Substitutions in a minibinder directed at a DUF1840 protein

The target was a DUF1840 domain-containing protein from Pseudomonadota, with the sequence: MLITFKSHAAQDLIMMRDLAVTLMGIIGKHLGERGVITVEELPRAIQKLEAAVSDAKRTHPAEAAVDGKHDEEEEEPLHLGQRAYPFLDMLRASQREGVDVLWGV

The starting minibinder had the sequence: SVDAQLAGLAAALNQLVAVFPAGDESKYSSRLKRKTEIATDHYWFIMAAGIRSEKKIRLLYFSIKLLIKAIKAAN

Modelled complex:
Amino acid sequence: MLITFKSHAAQDLIMMRDLAVTLMGIIGKHLGERGVITVEELPRAIQKLEAAVSDAKRTHPAEAAVDGKHDEEEEEPLHLGQRAYPFLDMLRASQREGVDVLWGV
Amino acid sequence: SVDAQLAGLAAALNQLVAVFPAGDESKYSSRLKRKTEIATDHYWFIMAAGIRSEKKIRLLYFSIKLLIKAIKAAN
């Protein structure tokens, strides 16, 4: 099942439900059928997600060089730090623009 | 060019999303579902991280095209 996160500050972000549950759990929110991450919640949500990404990088340092060293592999699975990055980017853009992030709508 | 390749990749992703079932996922093999998940994760990571390797973009493009074909055949 696919979940679409929407923000006026960013392109729609589509991910599998399992990933969405993981990311929302990191920021301390329940992934309901629909919901919102408000502008007021964004600073704390970003902080929590950044911490989780930093911890994942410490356990998987190779993804800091993900660009070039896996040329020979077509479809290597991404780890959580890499998988979280687009969502973190959306939250950061939304914070900069002062807009909410929505899903299920 | 890199810009043209990125445009092609975005179109391929949109097609993949359009053919990927939003409903009952149990009728697809776990391998096909896993490969689709990996491809969508890589696309969004490439876009967010600003990766502009023509080789990586081209490889993902062709991987997505193969997935679209496999999904349509499974339907």

All structures and binding outcomes described here were predicted by computation, and none was measured.

The first variant combined the binder substitutions P21->R and F45->Y. P21, in helix 1, had no consistent target contact, whereas F45, in helix 2, lay against target L78, Q82 and Y85. Predicted target engagement was reduced relative to the starting design, which remained the parent, meaning the best design so far. The complex could not be modelled reliably, and this variant alone could not separate the effects of the two substitutions.

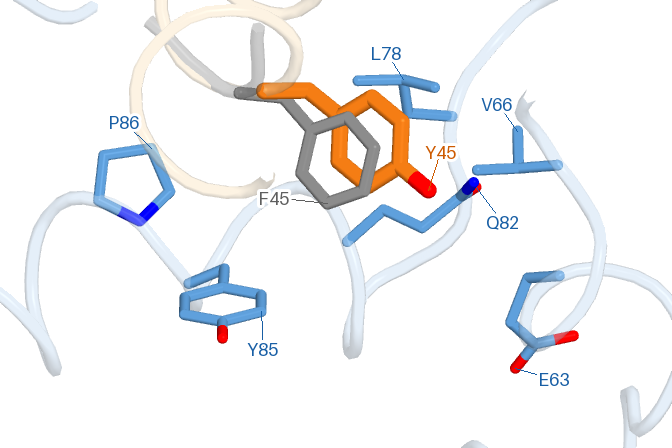
F45->Y overlaid on the parent's pose near target L78, Q82 and Y85, with the old side chain gray, the new one orange and target residues blue. In every panel, a dashed line is a polar contact in that particular model; a bond that most other predictions lack is treated as absent in the text.

F45->Y was then made alone, adding a hydroxyl to the ring facing target L78, Q82 and Y85. Binding was expected to stay level with the parent, which was kept. Tyrosine touched the same residues, while elsewhere binder D41 gained contact with target L78 and binder E25 lost its packing against target M1. This suggested that the preceding loss arose from P21->R or from the combination.

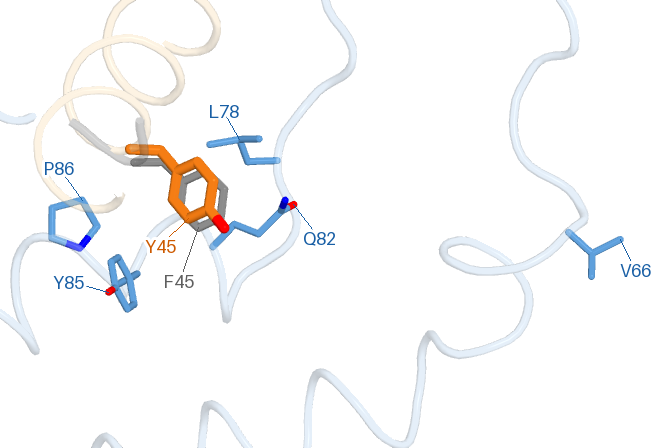
F45->Y among target L78, Q82, Y85 and P86.

K33->I replaced a helix 2 lysine that only grazed target M16. What it did, in the prediction, was leave binding essentially as it was, and it was not retained. Isoleucine was equally peripheral, which probably explained the tolerance, although binder D41 again gained contact with target L78.

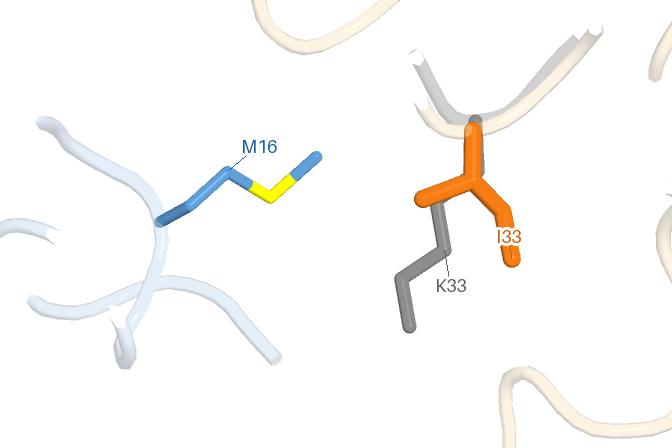
K33->I beside target M16.

I38->N was paired with S63->I. In the parent, I38 of helix 2 rested against target E75 and P77, and S63 of helix 3 hydrogen-bonded to the same glutamate. The pair reduced predicted engagement and was set aside. No dependable binding mode emerged; the loss of nonpolar packing, of the serine hydroxyl or of both could have been responsible.

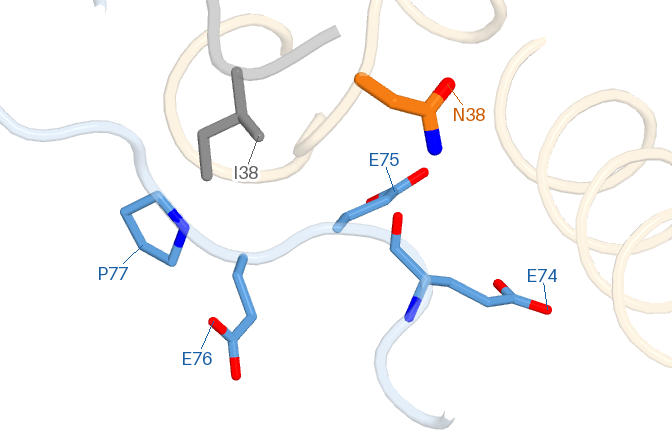
I38->N overlaid on the parent's pose, with target E74 to P77.

L66->R altered a helix 3 leucine that had no persistent contact with the target. With this substitution, binding was expected to increase, and the variant became the parent. R66 just reached target E73. Binder K35 gained a salt bridge to target E74 and binder D41 met target L78, while binder W44 lost contact with target Q11. Added positive charge plausibly suited the target's acidic loop, E72 to E76, even with so little direct contact.

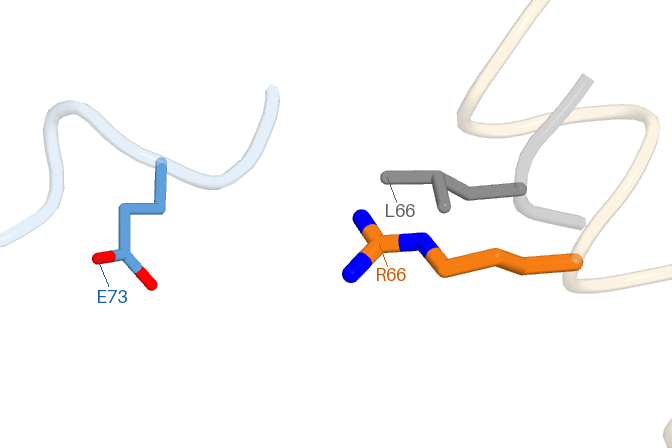
L66->R near target E73.

K35->L replaced the helix 2 lysine now paired with target E74. Its predicted effect was to weaken binding greatly, and K35 was kept. The variant could not be placed on the target with confidence. Leucine cannot form a salt bridge, so the result suggested that charge pairing with the acidic loop mattered here.

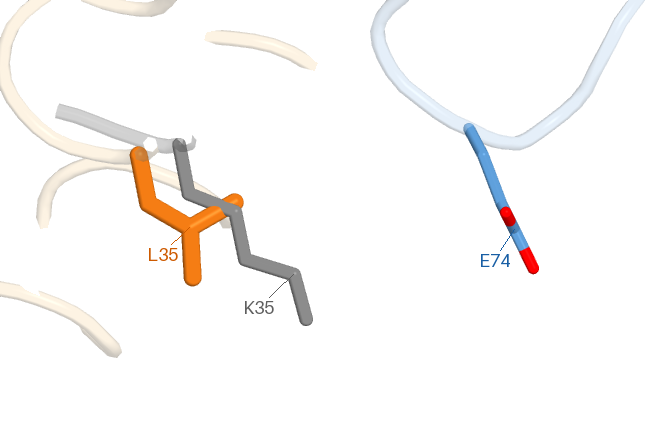
K35->L with target E74.

R34->E reversed the charge of the neighbouring binder residue, which lightly brushed target P77. Predicted engagement was comparable to that of the parent, which was retained. E34 had no regular partner on the target, so this position probably lay too far outside the interface for its charge to count.

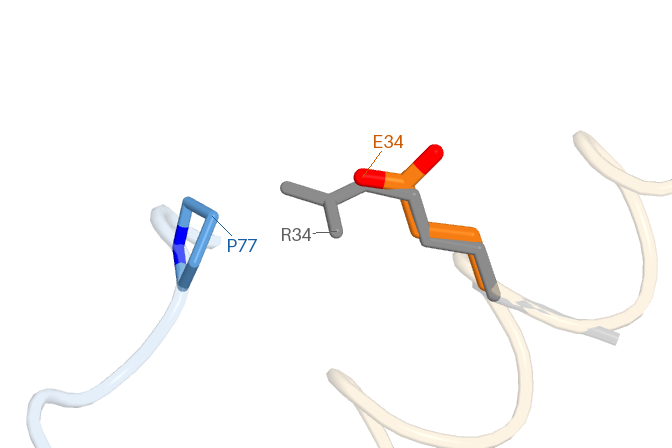
R34->E near target P77.

R66->Y exchanged the arginine at the edge of target E73 for a neutral aromatic residue. Once this change was made, binding was expected to decrease, so R66 stayed. The modelled arrangement was too uncertain to assign contacts, but the advantage of arginine over both leucine and tyrosine was consistent with an electrostatic role.

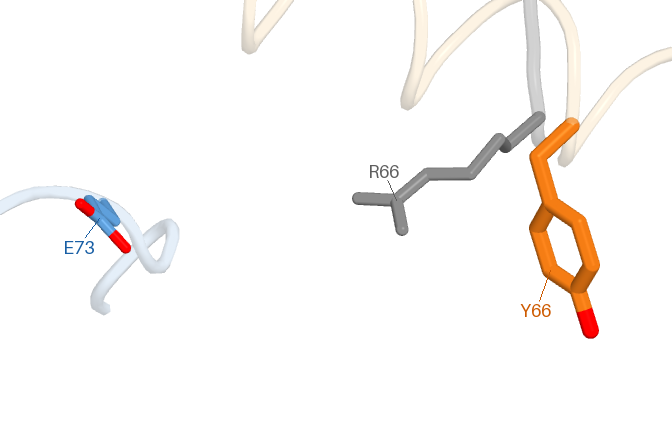
R66->Y beside target E73.

H42->K changed a helix 2 histidine that lay against target E75 and L78 and hydrogen-bonded to the backbone of target E76. What the substitution did was lower predicted binding, and it was dropped. Lysine kept only the L78 contact, and the salt bridge from binder K35 to target E74 also disappeared. Positive charge apparently could not replace the histidine's fit against the loop.

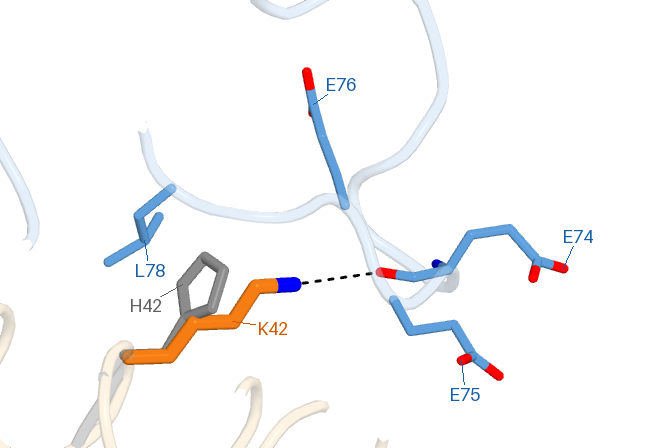
H42->K with target E74, E75, E76 and L78.

H42->Y placed a larger ring at the same site, where histidine engaged target E75, E76 and L78. Modelled engagement was reduced relative to the parent, and H42 was again kept. Tyrosine likewise touched only L78, and binder K35 lost its salt bridge, although binder W44 regained target Q11. An aromatic ring seemed insufficient without the backbone hydrogen bond and the E75 contact.

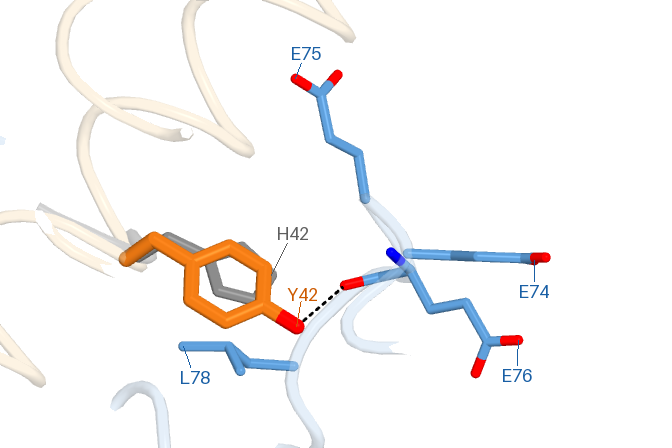
H42->Y with target E74, E75, E76 and L78.

R34->K and H42->R were made together, altering the marginal contact with target P77 and the histidine's contacts with target E75, E76 and L78. Binding was expected to fall, and neither was adopted. K34 had no stable contact. R42 preserved the backbone hydrogen bond and the L78 contact but lost E75, and binder K35 again parted from target E74. The resemblance to the other H42 variants pointed towards position 42, although R34->K could not be excluded.

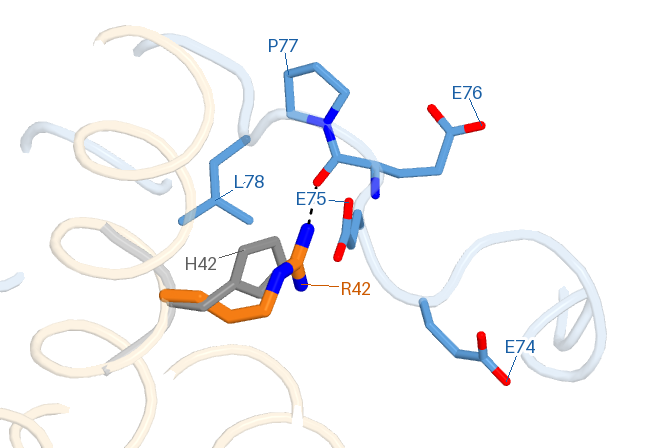
H42->R alongside target E74 to L78.

K35->E reversed the charge of the lysine that bridged to target E74. The substitution sharply reduced predicted binding and was rejected. No reliable complex was obtained. Repulsion from the acidic loop was plausible, but because neutral leucine had also been very costly, loss of the salt bridge was the simpler shared explanation.

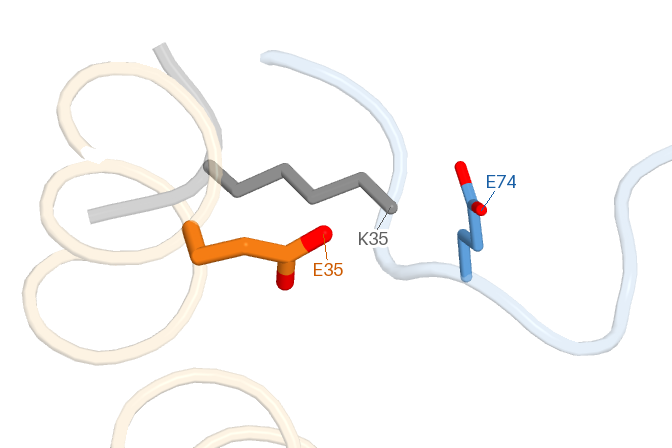
K35->E overlaid on the parent's pose beside target E74.

L60->N replaced a helix 3 leucine that lay against target E75. Predicted engagement improved, and this variant, which also carried R66, became the parent. Asparagine maintained the contact and added a hydrogen bond to E75, while binder L59 also settled against that glutamate. An amide able to donate a hydrogen bond probably suited the carboxylate better than a hydrocarbon side chain did.

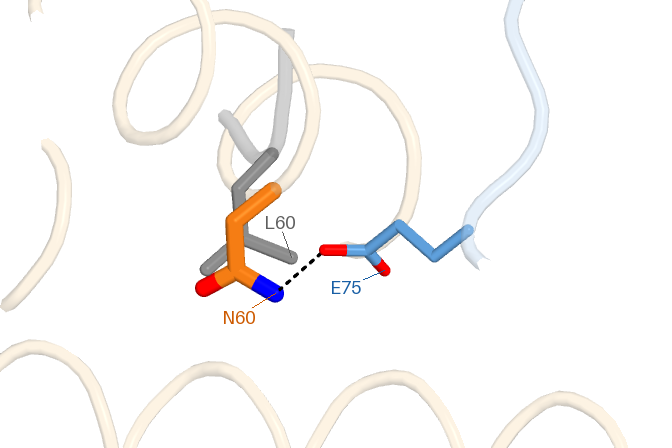
L60->N beside target E75.

I38->S shortened the side chain lying against target E75 and P77. For this variant, binding was expected to fall far below that of the parent, and I38 was kept. The prediction gave no trustworthy placement of the binder. Serine presumably lacked the nonpolar bulk to cover the proline, an interpretation also compatible with the earlier variant containing I38->N.

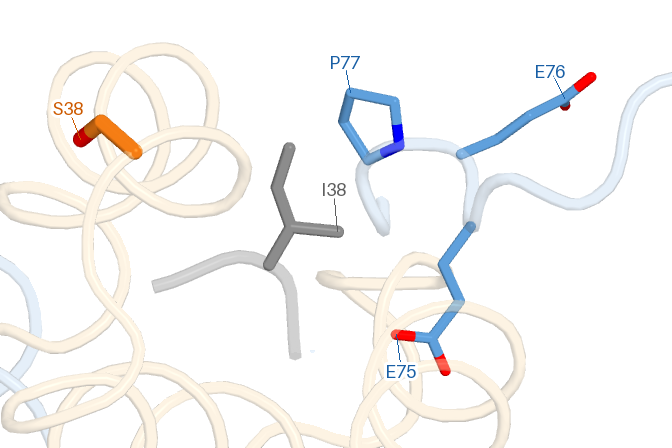
I38->S overlaid on the parent's pose, with target E75, E76 and P77.

H42->R was next combined with L59->K. H42 contacted target E75, L78 and the E76 backbone, and L59, in helix 3, touched target E73 and E75. Together they left predicted binding about where it was, and the parent stood. R42 this time retained all the histidine's contacts, whereas K59 touched only E75. Binder S63 traded its hydrogen bond to E75 for simple contact, and packing was lost between binder D41 and target R83 and between binder W44 and target D12. Arginine may have been tolerated because it now reached E75, or K59 may have offset a cost, but neither effect was isolated.

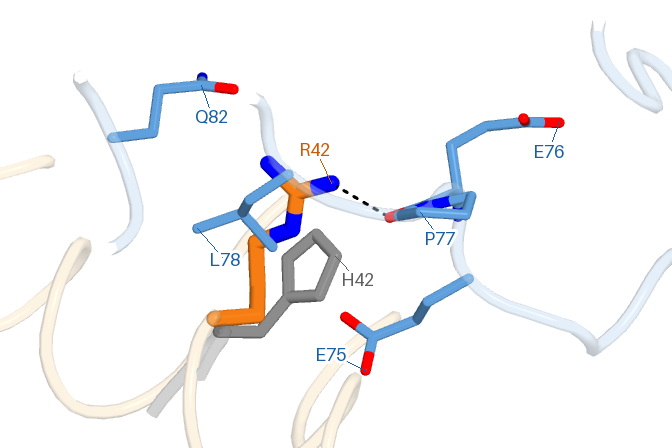
H42->R with target E75 to L78 and Q82.

A48->N enlarged a helix 2 alanine that sat against target Y85 and P86. Computed engagement was greatly reduced, and alanine was retained. Asparagine kept the P86 contact and hydrogen-bonded to target D89, and binder K33 gained contact with target M16, but neither binder residue 48 nor F45 still lay against Y85. The larger polar group probably disturbed a close fit that the new hydrogen bond could not make up for.

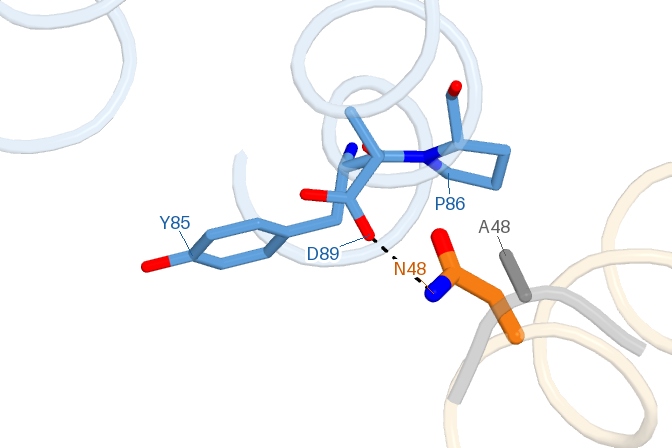
A48->N among target Y85, P86 and D89.

L13->Y was introduced with L59->R. L13, in helix 1, had no lasting target contact, while L59 touched target E73 and E75. With both in place, binding was expected to increase, and both passed into the parent. Y13 made only glancing contact with target I14. R59 kept the leucine's contacts and hydrogen-bonded to the backbone of target E72. Binder S63 also gained packing against target E75, and binder W44 lost target D12. A long, positive side chain along the acidic loop offered a plausible explanation, although the gain could not be assigned to either substitution alone.

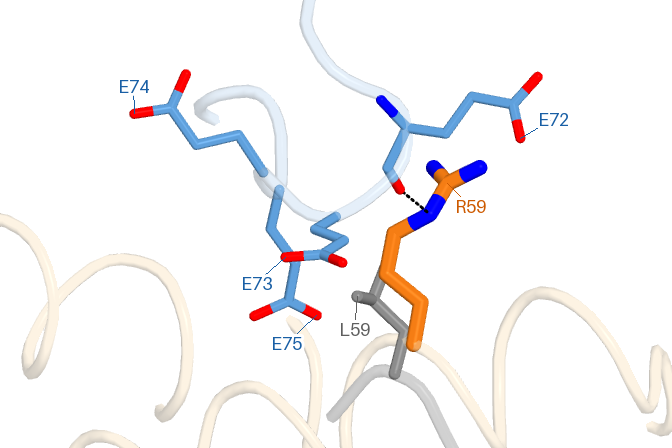
L59->R alongside target E72 to E75.

W44->N replaced a large helix 2 residue that covered target L13, I14 and P86 and hydrogen-bonded to the I14 backbone. What this did was strengthen predicted binding, and the variant became the parent. Asparagine gave up the packing against I14 but kept the hydrogen bond and the other contacts, and binder Y13 now formed its own hydrogen bond to the I14 backbone. The smaller side chain may have given the tyrosine room to reach this target strand.

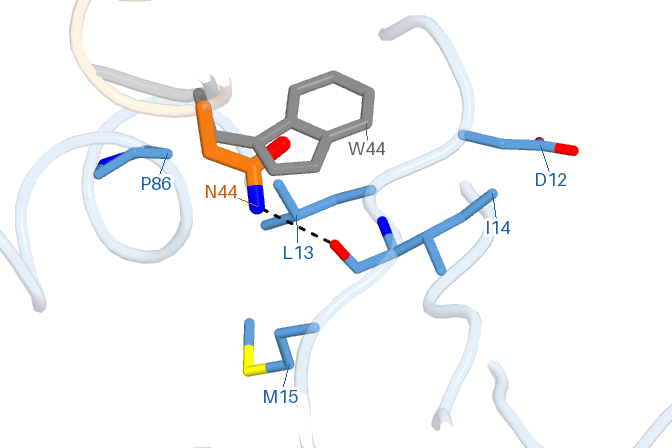
W44->N with target D12 to M15 and P86.

N44->F put an aromatic ring in place of the asparagine that touched target L13 and P86 and bonded to the backbone of target I14. Predicted engagement dropped steeply, and N44 was kept. Phenylalanine contacted all three residues, but binder positions 44 and 13 both lost their hydrogen bonds to I14, and binder V17 lost target L2. Tryptophan and asparagine can donate a side-chain hydrogen bond and phenylalanine cannot, so this ability appeared more important than bulk.

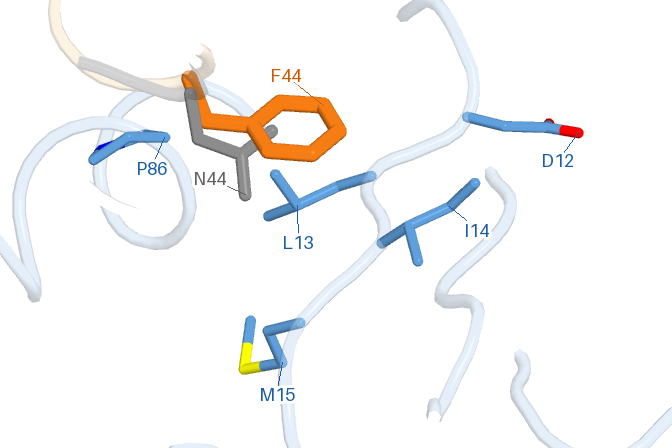
N44->F with target D12 to M15 and P86.

The best design overall carried L13->Y, W44->N, L59->R, L60->N and L66->R. It was predicted to bind far better than the starting design, with a confidently modelled interface, and had the sequence: SVDAQLAGLAAAYNQLVAVFPAGDESKYSSRLKRKTEIATDHYNFIMAAGIRSEKKIRRNYFSIKRLIKAIKAAN

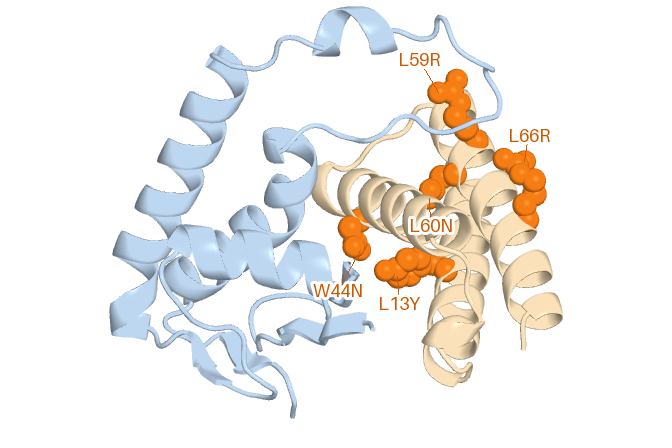
The final complex, with the target pale blue, the binder pale orange and side chains that differ from the start shown as orange spheres.

Taken together, the predictions favored a binder that met the target's acidic loop with positive charge and well-placed hydrogen-bond donors. On the binder, this meant R59 and R66 for the backbone of target E72 and E73, and N60 and S63 for target E75. Lysine was strongly preferred to leucine or glutamate at binder position 35, although its salt bridge was not among the final contacts. The loop also favored nonpolar bulk at binder position 38 and histidine at 42, where arginine was tolerated in only one combination.

Along the target's strands, the predictions favored a small hydrogen-bonding residue at binder position 44, with Y13 also reaching the backbone of target I14. Against the helical surface around target Y85, they favored an aromatic ring at binder position 45 and a small side chain at 48. Binder V17 and F20 covered target L2, binder E25 bonded to target M1, and binder E37 and D41 formed salt bridges with target R83, but these positions were never varied. The changes most to be avoided, by predicted cost, were removing the binder's positive charge at 35, making 38 small and polar, crowding 48, and placing a ring with no hydrogen-bond donor at 44.